Client: How does a small helical binder hold on to a site where greasy helix side chains lie beside loops bearing histidines and charged groups? My target is an MBL fold metallo-hydrolase from Methanobacteriaceae.

Target sequence: MDSVGNIKIIPGKNRDSNVYIIDDILIDPGSGETLEYVIDEIQKSGMSMDDINKIVNTHNHFDHMGADKYLQDTYGYEIYMHPLDIKTVEDKDDDALVASSFGMQVPDLDIKPLNEGDKIGDFEVIHTPGHTRGGICLFDGENLISGDTIFSGGNFGRTDLPTGNLEDMKDSIEKLSKLDVSNLFPGHGPYAITAVSDQLKLALMLASSL

Starting minibinder, 78 residues: MRSYEERFYDYMRRSARIIARYLNHPDPRIREEAADLLAALARVHERALEQPDLEYRALLGRAFYEYVENNLEGRRYI

A model of the two together, with the target as the first chain:
Amino acid sequence: MDSVGNIKIIPGKNRDSNVYIIDDILIDPGSGETLEYVIDEIQKSGMSMDDINKIVNTHNHFDHMGADKYLQDTYGYEIYMHPLDIKTVEDKDDDALVASSFGMQVPDLDIKPLNEGDKIGDFEVIHTPGHTRGGICLFDGENLISGDTIFSGGNFGRTDLPTGNLEDMKDSIEKLSKLDVSNLFPGHGPYAITAVSDQLKLALMLASSL
Amino acid sequence: MRSYEERFYDYMRRSARIIARYLNHPDPRIREEAADLLAALARVHERALEQPDLEYRALLGRAFYEYVENNLEGRRYI
């Protein structure tokens, strides 16, 4: 488990998302397929699972949120997600969550909304549709937790899955490119602590070419 | 120890090779995505030639290759 400032980073295993922990907030715990690894990394860091109170999901794909049900039932965590992605969960759209690829059905969850401009911990919520309709980033003035909107290296999330939209993604990338981001923490692949503004500009250049 | 120019063209050729596999795919949505990415390949090439910084040119090529790979083969992320 890595750390950058107060952000703890558990690199995603197999097909699961990267997991981030800030204070009592766990961001995107994965599908559940690698949850033993995630819990082990948390405990090896000197934390208890009882030190966590909240899950924030950047979006509703199963490789980011599939573990939510087990964690909520076991530890009583509050779960937060953008309303547009909550709706897909409430509609039980197994294909839109990509749950069927994991051989799973959409779980029954108690989810609280996070809207554009809301705060959770020191982070402000930015609505960044494109990969999903309700995708969000979290930004604290320095660190951007980007989910599957922007990846390091100037890449960004695919938009061809249910609730995805390329024009929304282009608009979201332009919105993010105006931020002064020092550190980038994506939903997959390596985090970046150098040349991040150049990577955002590269993402904008790529998006505008599509 | 490839040059930045060689890396760029390697990524562009690899992207074209992936795209070509899907131009006749039975699913029309995948065929349309492949056709759109083929057109985007030409635009990415033009944009890269406008970049005097050869490292940035290579980075653009890599970013496009990874986008093509993810979108057509789903190898990296959902």
């Amino acid at each position: 488990m890595d750390s950058v400032g107060n952000i703890k980073i558990i690199p995603g295993k197999n097909r699961d998302s990267n997991v981030y922990i800030i204070d009592d907030i766990l961001i995107d715990p994965g599908s559940g397929e690698t949850l033993e690894y995630v819990i082990d990394e948390i405990q090896k860091s000197g934390m208890s699972m009882d030190d966590i109170n909240k899950i924030v999901n950047t979006h509703n794909h199963f490789d980011h949120m599939g573990a939510d049900k087990y964690l909520q039932d076991t530890y009583g965590y509050e779960i937060y997600m953008h309303p547009l992605d909550i709706k897909t969960v409430e509609d039980k759209d197994d294909d839109a969550l990509v749950a069927s690829s994991f051989g799973m059905q959409v779980p029954d969850l108690d989810i609280k909304p996070l809207n554009e401009g809301d705060k959770i911990g020191d982070f402000e919520v930015i609505h960044t549709p494109g990969h999903t309709r309700g995708g969000i980033c979290l930004f604290d003035g320095e660190n951007l937790i980007s989910g599957d909107t922007i990846f390091s290296g100037g890449n960004f999330g695919r938009t061809d899955l249910p609730t995805g939209n390329l024009e929304d993604m282009k608009d979201s990338i332009e919105k993010l490119s105006k931020l002064d981001v020092s550190n980038l923490f994506p939903g997959h692949g390596p985090y970046a602590i150098t040349a991040v503004s150049d990577q955002l500009k590269l993402a904008l250049m790529l998006a505008s070419s599509l | 120890m490839r040059s930045y120019e060689e890396r760029f063209y390697d990524y562009m050729r690899r992207s074209a090779r992936i795209i070509a596999r899907y131009l006749n795919h039975p699913d029309p949505r995948i065929r349309e995505e492949a056709a759109d990415l083929l057109a985007a390949l030409a635009r990415v090439h033009e944009r890269a030639l406008e970049q005097p910084d050869l490292e940035y040119r290579a980075l653009l090529g890599r970013a496009f290759y990874e986008y093509v790979e993810n979108n057509l083969e789903g190898r990296r992320y959902i």

Consultant: The binder's second and third helices lie against the target's Leu202, Met205, Leu206 and Leu210, while its tail reaches the target's His61, His131 and His188. All structures and binding changes here are computed from a model of each variant, not measured.

Client: Should we avoid alanine in place of the binder's Glu66, asparagine in place of Tyr67 and aspartate in place of Asn71?

Consultant: Yes, predicted binding drops sharply. Position 67 trades the target's Phe156 and Leu210 for Leu206, and position 71 leaves target Arg158. Losing the ring may matter, but the three effects cannot be separated.

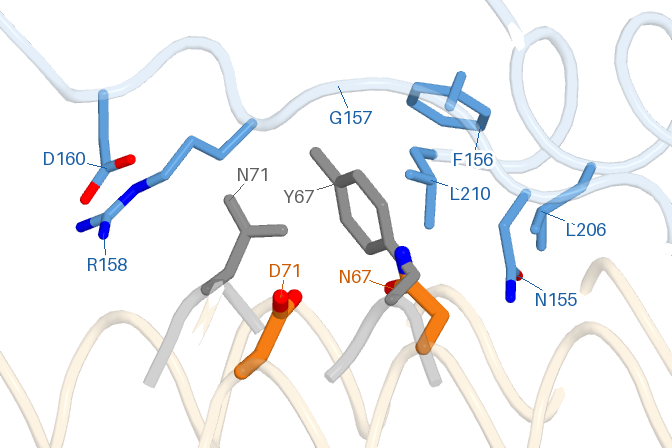
Asparagine in place of Tyr67 and aspartate in place of Asn71 near target Phe156, Arg158 and Leu210, with old side chains gray, new ones orange and target residues blue. Here and below, any dashes link polar atoms that lie close in one sampled model; the text counts only contacts that most of the models share.

Client: Is this binder improved by tryptophan in place of Tyr77?

Consultant: It appears not; predicted binding hardly changes. The larger ring keeps the target's Phe151 and His188 and adds Gly189, so there seems to be room but no reward.

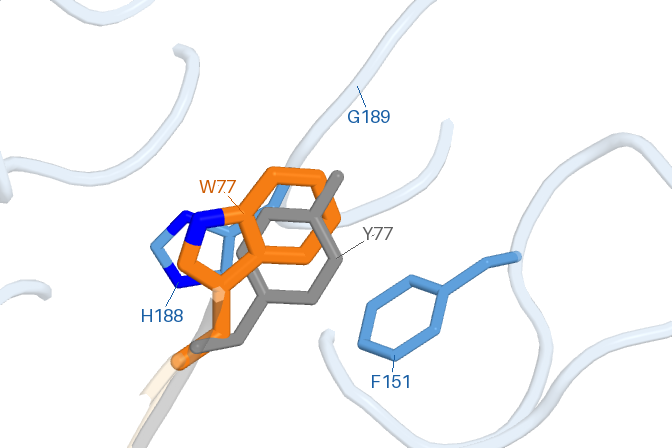
Tryptophan in place of Tyr77, beside target Phe151, His188 and Gly189.

Client: With lysine in place of Arg47, do we lose affinity?

Consultant: No, predicted affinity holds. Hydrogen bonds to the target's Ser208 and Ser209 give way to packing against its Met205, suggesting those bonds are dispensable.

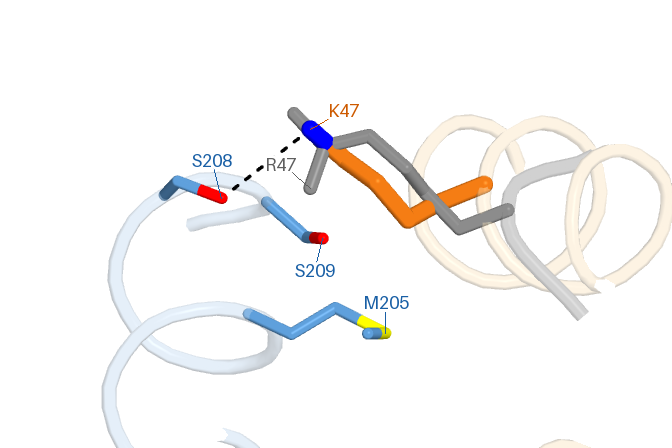
Lysine in place of Arg47, beside target Met205, Ser208 and Ser209.

Client: I only have budget for improvements. Does a variant with tryptophan in place of Leu37, valine in place of Leu60 and isoleucine in place of Ala63 qualify?

Consultant: It doesn't; modelled binding falls steeply. Trp37 reaches target Leu210 and Ile63 gains contacts, but the shorter Val60 loses target Leu202 and Leu206. Valine and isoleucine, both branched near the backbone, may also suit the helix poorly.

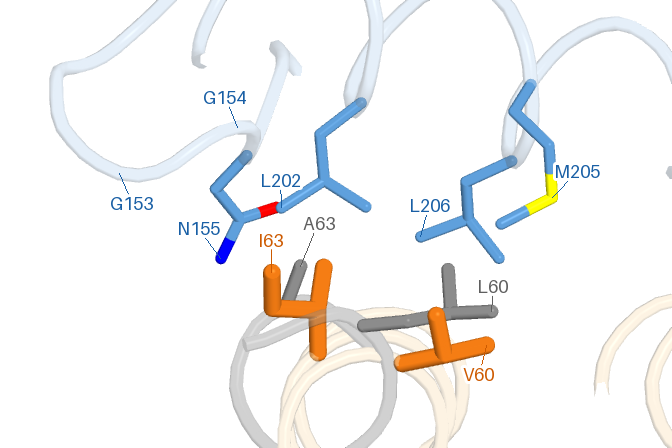
Isoleucine in place of Ala63 and valine in place of Leu60, near target Leu202, Met205 and Leu206.

Client: How does arginine in place of Tyr56 alter the interaction?

Consultant: The predicted interaction is essentially unaltered. Tyrosine only grazes the target's Asp198 and Leu202. Arginine forms a salt bridge with that aspartate, perhaps offset by the cost of shedding water.

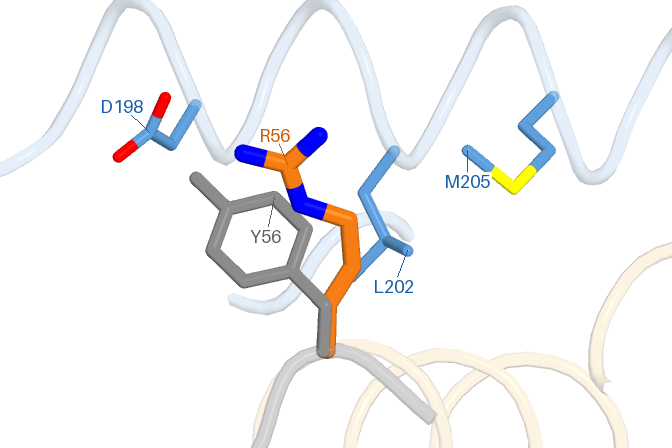
Arginine in place of Tyr56, near target Asp198 and Leu202.

Client: Should we avoid aspartate in place of Asn24, phenylalanine in place of Tyr56 and histidine in place of Tyr67?

Consultant: Not necessarily; the prediction is neutral. Asp24 has no lasting target contact, Phe56 settles against the target helix, and His67 retains target Phe156 and Leu210. Gains and losses could be cancelling. The starting sequence remains the working design.

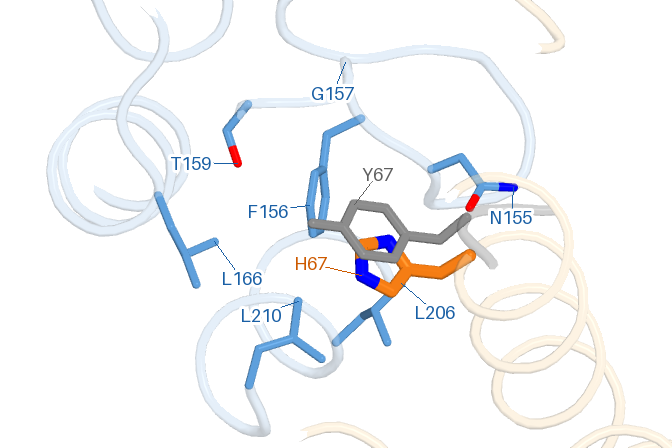
Histidine in place of Tyr67, near target Phe156, Leu206 and Leu210.

Client: Is the binder improved by asparagine in place of Arg43, proline in place of Ala63 and isoleucine in place of Tyr77?

Consultant: It appears not; predicted binding is far worse. The binder cannot be placed reliably, so its contacts are unknown. Proline may disrupt the third helix, and asparagine may be too short for Arg43's hydrogen bonds to the target backbone at Ser209 and Leu210.

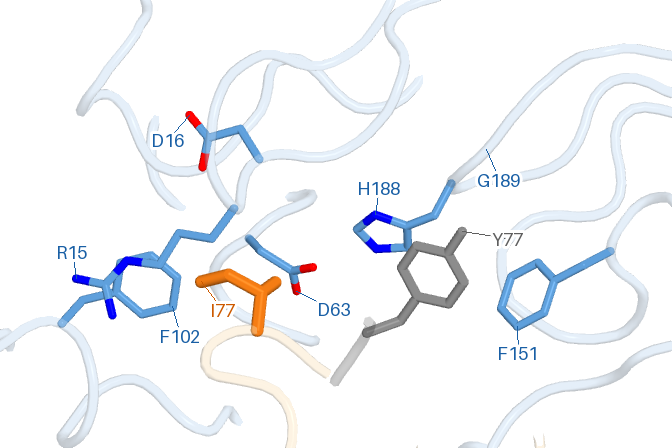
Isoleucine in place of Tyr77, overlaid on the working design's pose near target Phe151 and His188.

Client: With methionine in place of Tyr56, do we lose affinity?

Consultant: No, we gain predicted affinity, and this becomes the working design. Met56 nestles against the target's Asp198, Lys201 and Leu202, and binder Leu59 takes over from Leu60 against that leucine. A flexible, uncharged chain plausibly fits better than tyrosine.

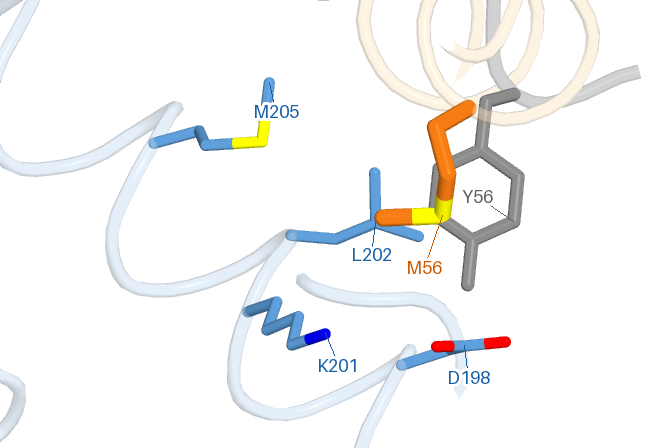
Methionine in place of Tyr56, beside target Asp198, Lys201 and Leu202.

Client: Does a variant with phenylalanine in place of Tyr67, arginine in place of Tyr77 and valine in place of Ile78 qualify for my budget?

Consultant: It doesn't; expected binding goes down. Positions 67 and 77 keep their partners, but Val78 no longer reaches target Phe102. That loss, or the new charge beside target Phe151, could be responsible.

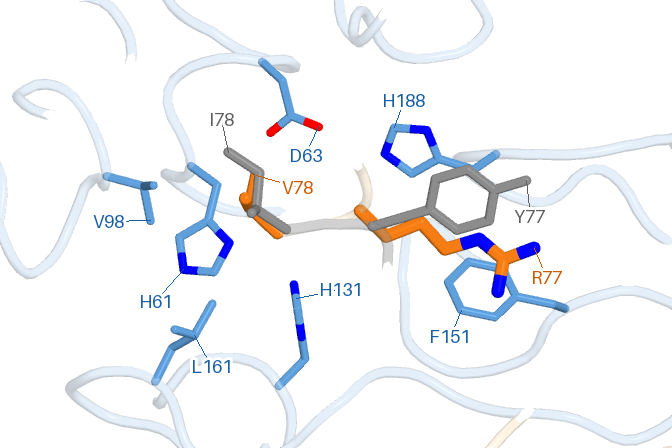
Valine in place of Ile78 and arginine in place of Tyr77, near target Val98, Phe151 and His188.

Client: State how threonine in place of Leu59 alters the interaction.

Consultant: The predicted interaction is diminished. Both residues touch target Leu202, so contacts alone don't explain it. The smaller, polar threonine may cover that leucine less well or weaken the helix.

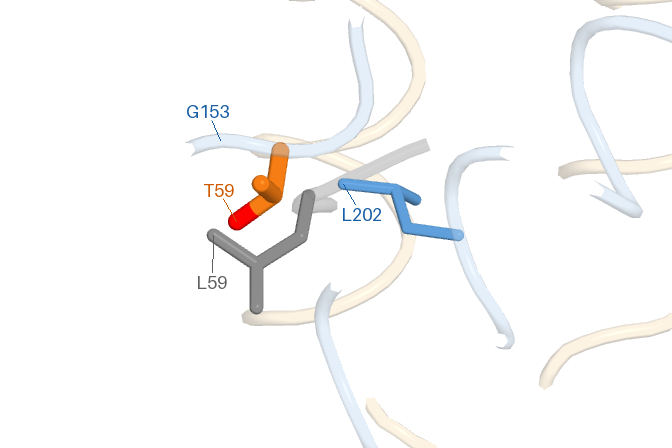
Threonine in place of Leu59, near target Gly153 and Leu202.

Client: Should we avoid methionine in place of Leu60, glutamine in place of Glu66 and leucine in place of Tyr77?

Consultant: Yes, computed binding drops. Position 60 swaps target Leu206 for Leu202, and position 66 loses a hydrogen bond to target Asn155. Leu77 leaves the target's Phe151 and His188 for its Arg15, Asp63 and Phe102. Any of these could contribute.

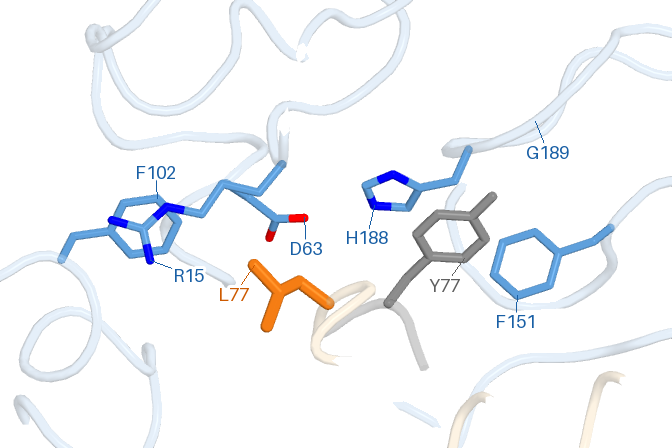
Leucine in place of Tyr77, near target Arg15, Phe102, Phe151 and His188.

Client: Is the binder improved by tryptophan in place of Gln51, tyrosine in place of Arg76 and glutamine in place of Ile78?

Consultant: It appears not; predicted binding worsens. Trp51 adds target Lys201, but Arg76's salt bridge to target Asp160 disappears. Gln78 keeps a backbone hydrogen bond while losing the target's Asp63, Val98 and Phe102, a largely greasy patch that probably suits an amide poorly.

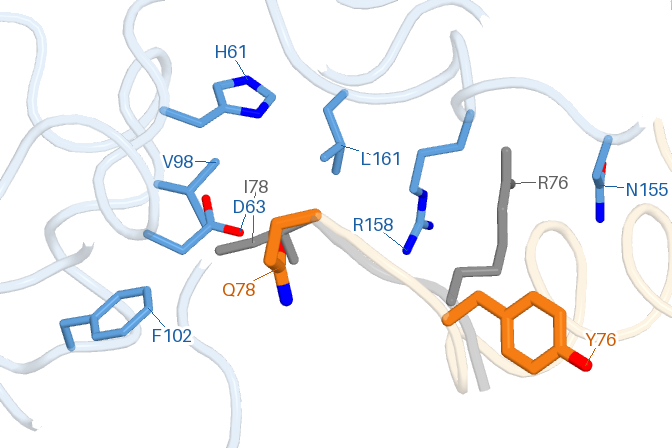
Glutamine in place of Ile78 and tyrosine in place of Arg76, near target Val98, Phe102 and Arg158.

Client: With phenylalanine in place of Leu59, histidine in place of Phe64 and aspartate in place of Tyr67, do we lose affinity?

Consultant: Yes, predicted affinity falls heavily, and no trustworthy arrangement emerges. Positions 64 and 67 otherwise cover the target's Leu206, Phe156 and Leu210, where polar groups would likely be costly to bury.

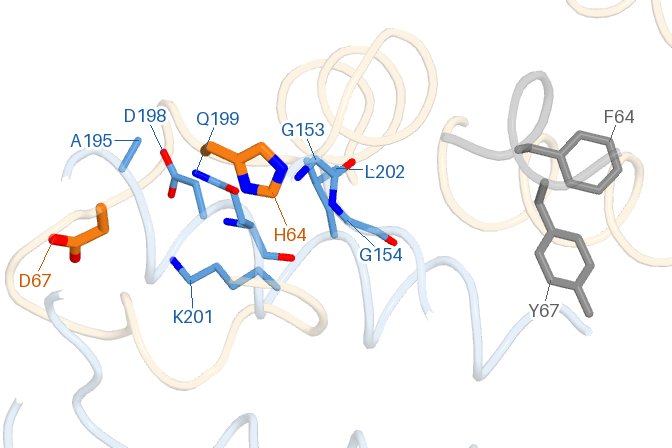
Histidine in place of Phe64 and aspartate in place of Tyr67, overlaid on the working design's pose, with target Gly153, Asp198 and Leu202.

Client: Does a variant with phenylalanine in place of Leu37, methionine in place of Phe64 and valine in place of Asn71 qualify for my budget?

Consultant: It qualifies; predicted binding goes up, and all three join Met56 in the working design. Phe37 newly covers target Leu210, Met64 keeps target Leu206, and Val71 engages target Arg158 through packing and a backbone hydrogen bond. Binder Ala63 also gains a backbone bond to target Asn155. No single replacement can take the credit.

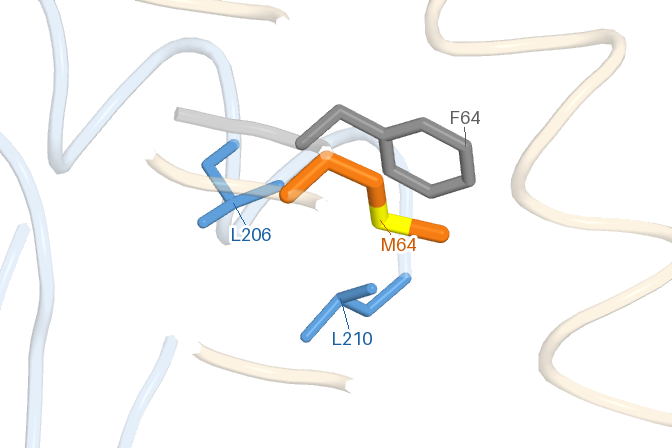
Methionine in place of Phe64, near target Leu206 and Leu210.

Client: How do alanine in place of Val44, methionine in place of Gln51 and isoleucine in place of Leu59 alter the interaction?

Consultant: The modelled interaction is diminished. Packing against target Met205 and Leu202 persists, so the contacts offer no clear reason.

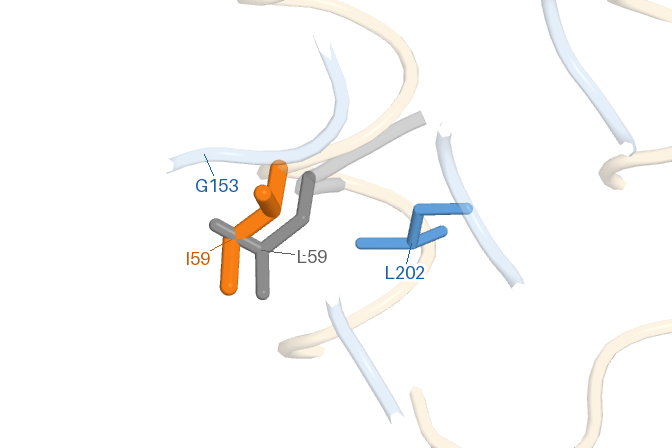
Isoleucine in place of Leu59, beside target Gly153 and Leu202.

Client: Should we avoid lysine in place of Glu33, asparagine in place of Ala63 and lysine in place of Val71?

Consultant: Yes, predicted binding drops a long way. Lys71 pairs with target Asp160 and Asn63 bonds to target Gly153, but the backbone bonds to target Asn155 and Arg158 vanish, as does some packing by binder Phe37, Tyr67 and Tyr77. The new polar contacts apparently cannot compensate.

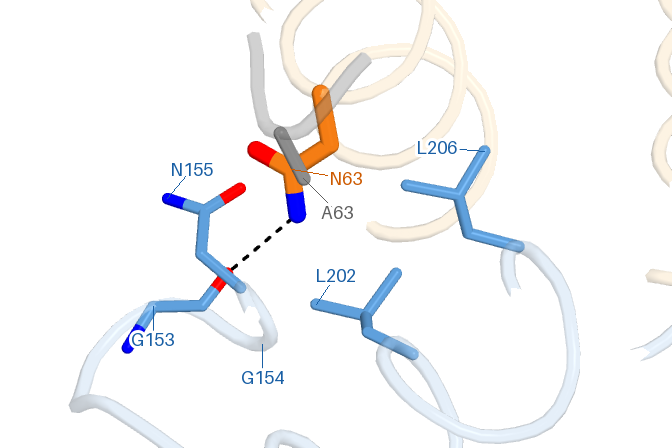
Asparagine in place of Ala63, near target Gly153, Gly154 and Asn155.

Client: Is the binder improved by phenylalanine in place of Ile78?

Consultant: It appears not; expected binding stays level. The ring keeps the target's Asp63, Val98 and Phe102 and exchanges Leu161 for Ser101, so either hydrophobic side chain seems to serve. Ile78 stays.

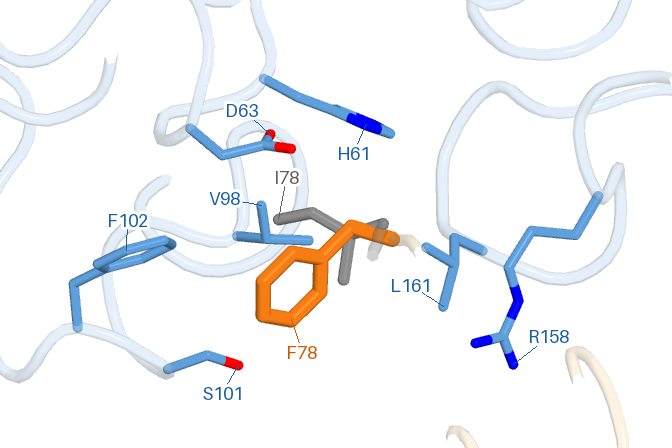
Phenylalanine in place of Ile78, near target Val98, Ser101 and Phe102.

Client: Which design comes out best overall?

Consultant: The one carrying Phe37, Met56, Met64 and Val71. It is predicted to bind far better than the start, with a confidently modelled interface.

Its sequence: MRSYEERFYDYMRRSARIIARYLNHPDPRIREEAADFLAALARVHERALEQPDLEMRALLGRAMYEYVENVLEGRRYI

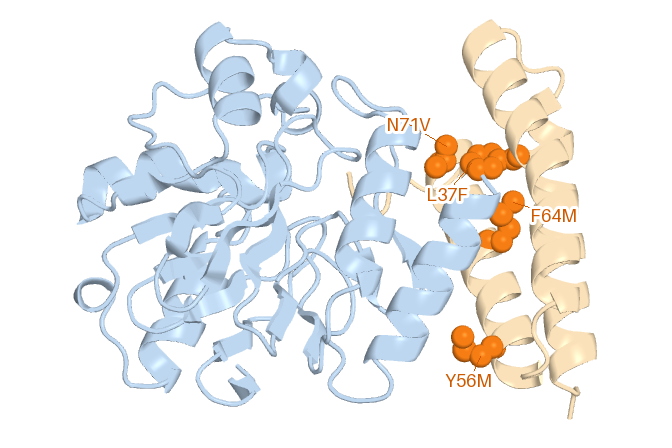
The whole complex, with the target pale blue, the binder pale orange and side chains that differ from the start as orange spheres.

Client: So what does this target want from a binder?

Consultant: The predictions favor hydrophobic cover from the target's Leu202 to Leu210, supplied by binder Phe37, Ala40, Met56, Leu59, Leu60 and Met64, with Arg43 hydrogen bonding alongside. Only Met56 shows a gain on its own. Against the target loop bearing Asn155 and Arg158, they favor a small residue at binder position 63, a ring at 67 and valine at 71, though that evidence comes from combined replacements. In the tail, they favor tyrosine or tryptophan at 77 and isoleucine or phenylalanine at 78.

They argue against threonine at 59 and, less directly, against proline or bulk at 63, small polar residues at 67 and glutamine at 78. Adding a salt bridge brings no predicted gain in the variants that gain one by replacement.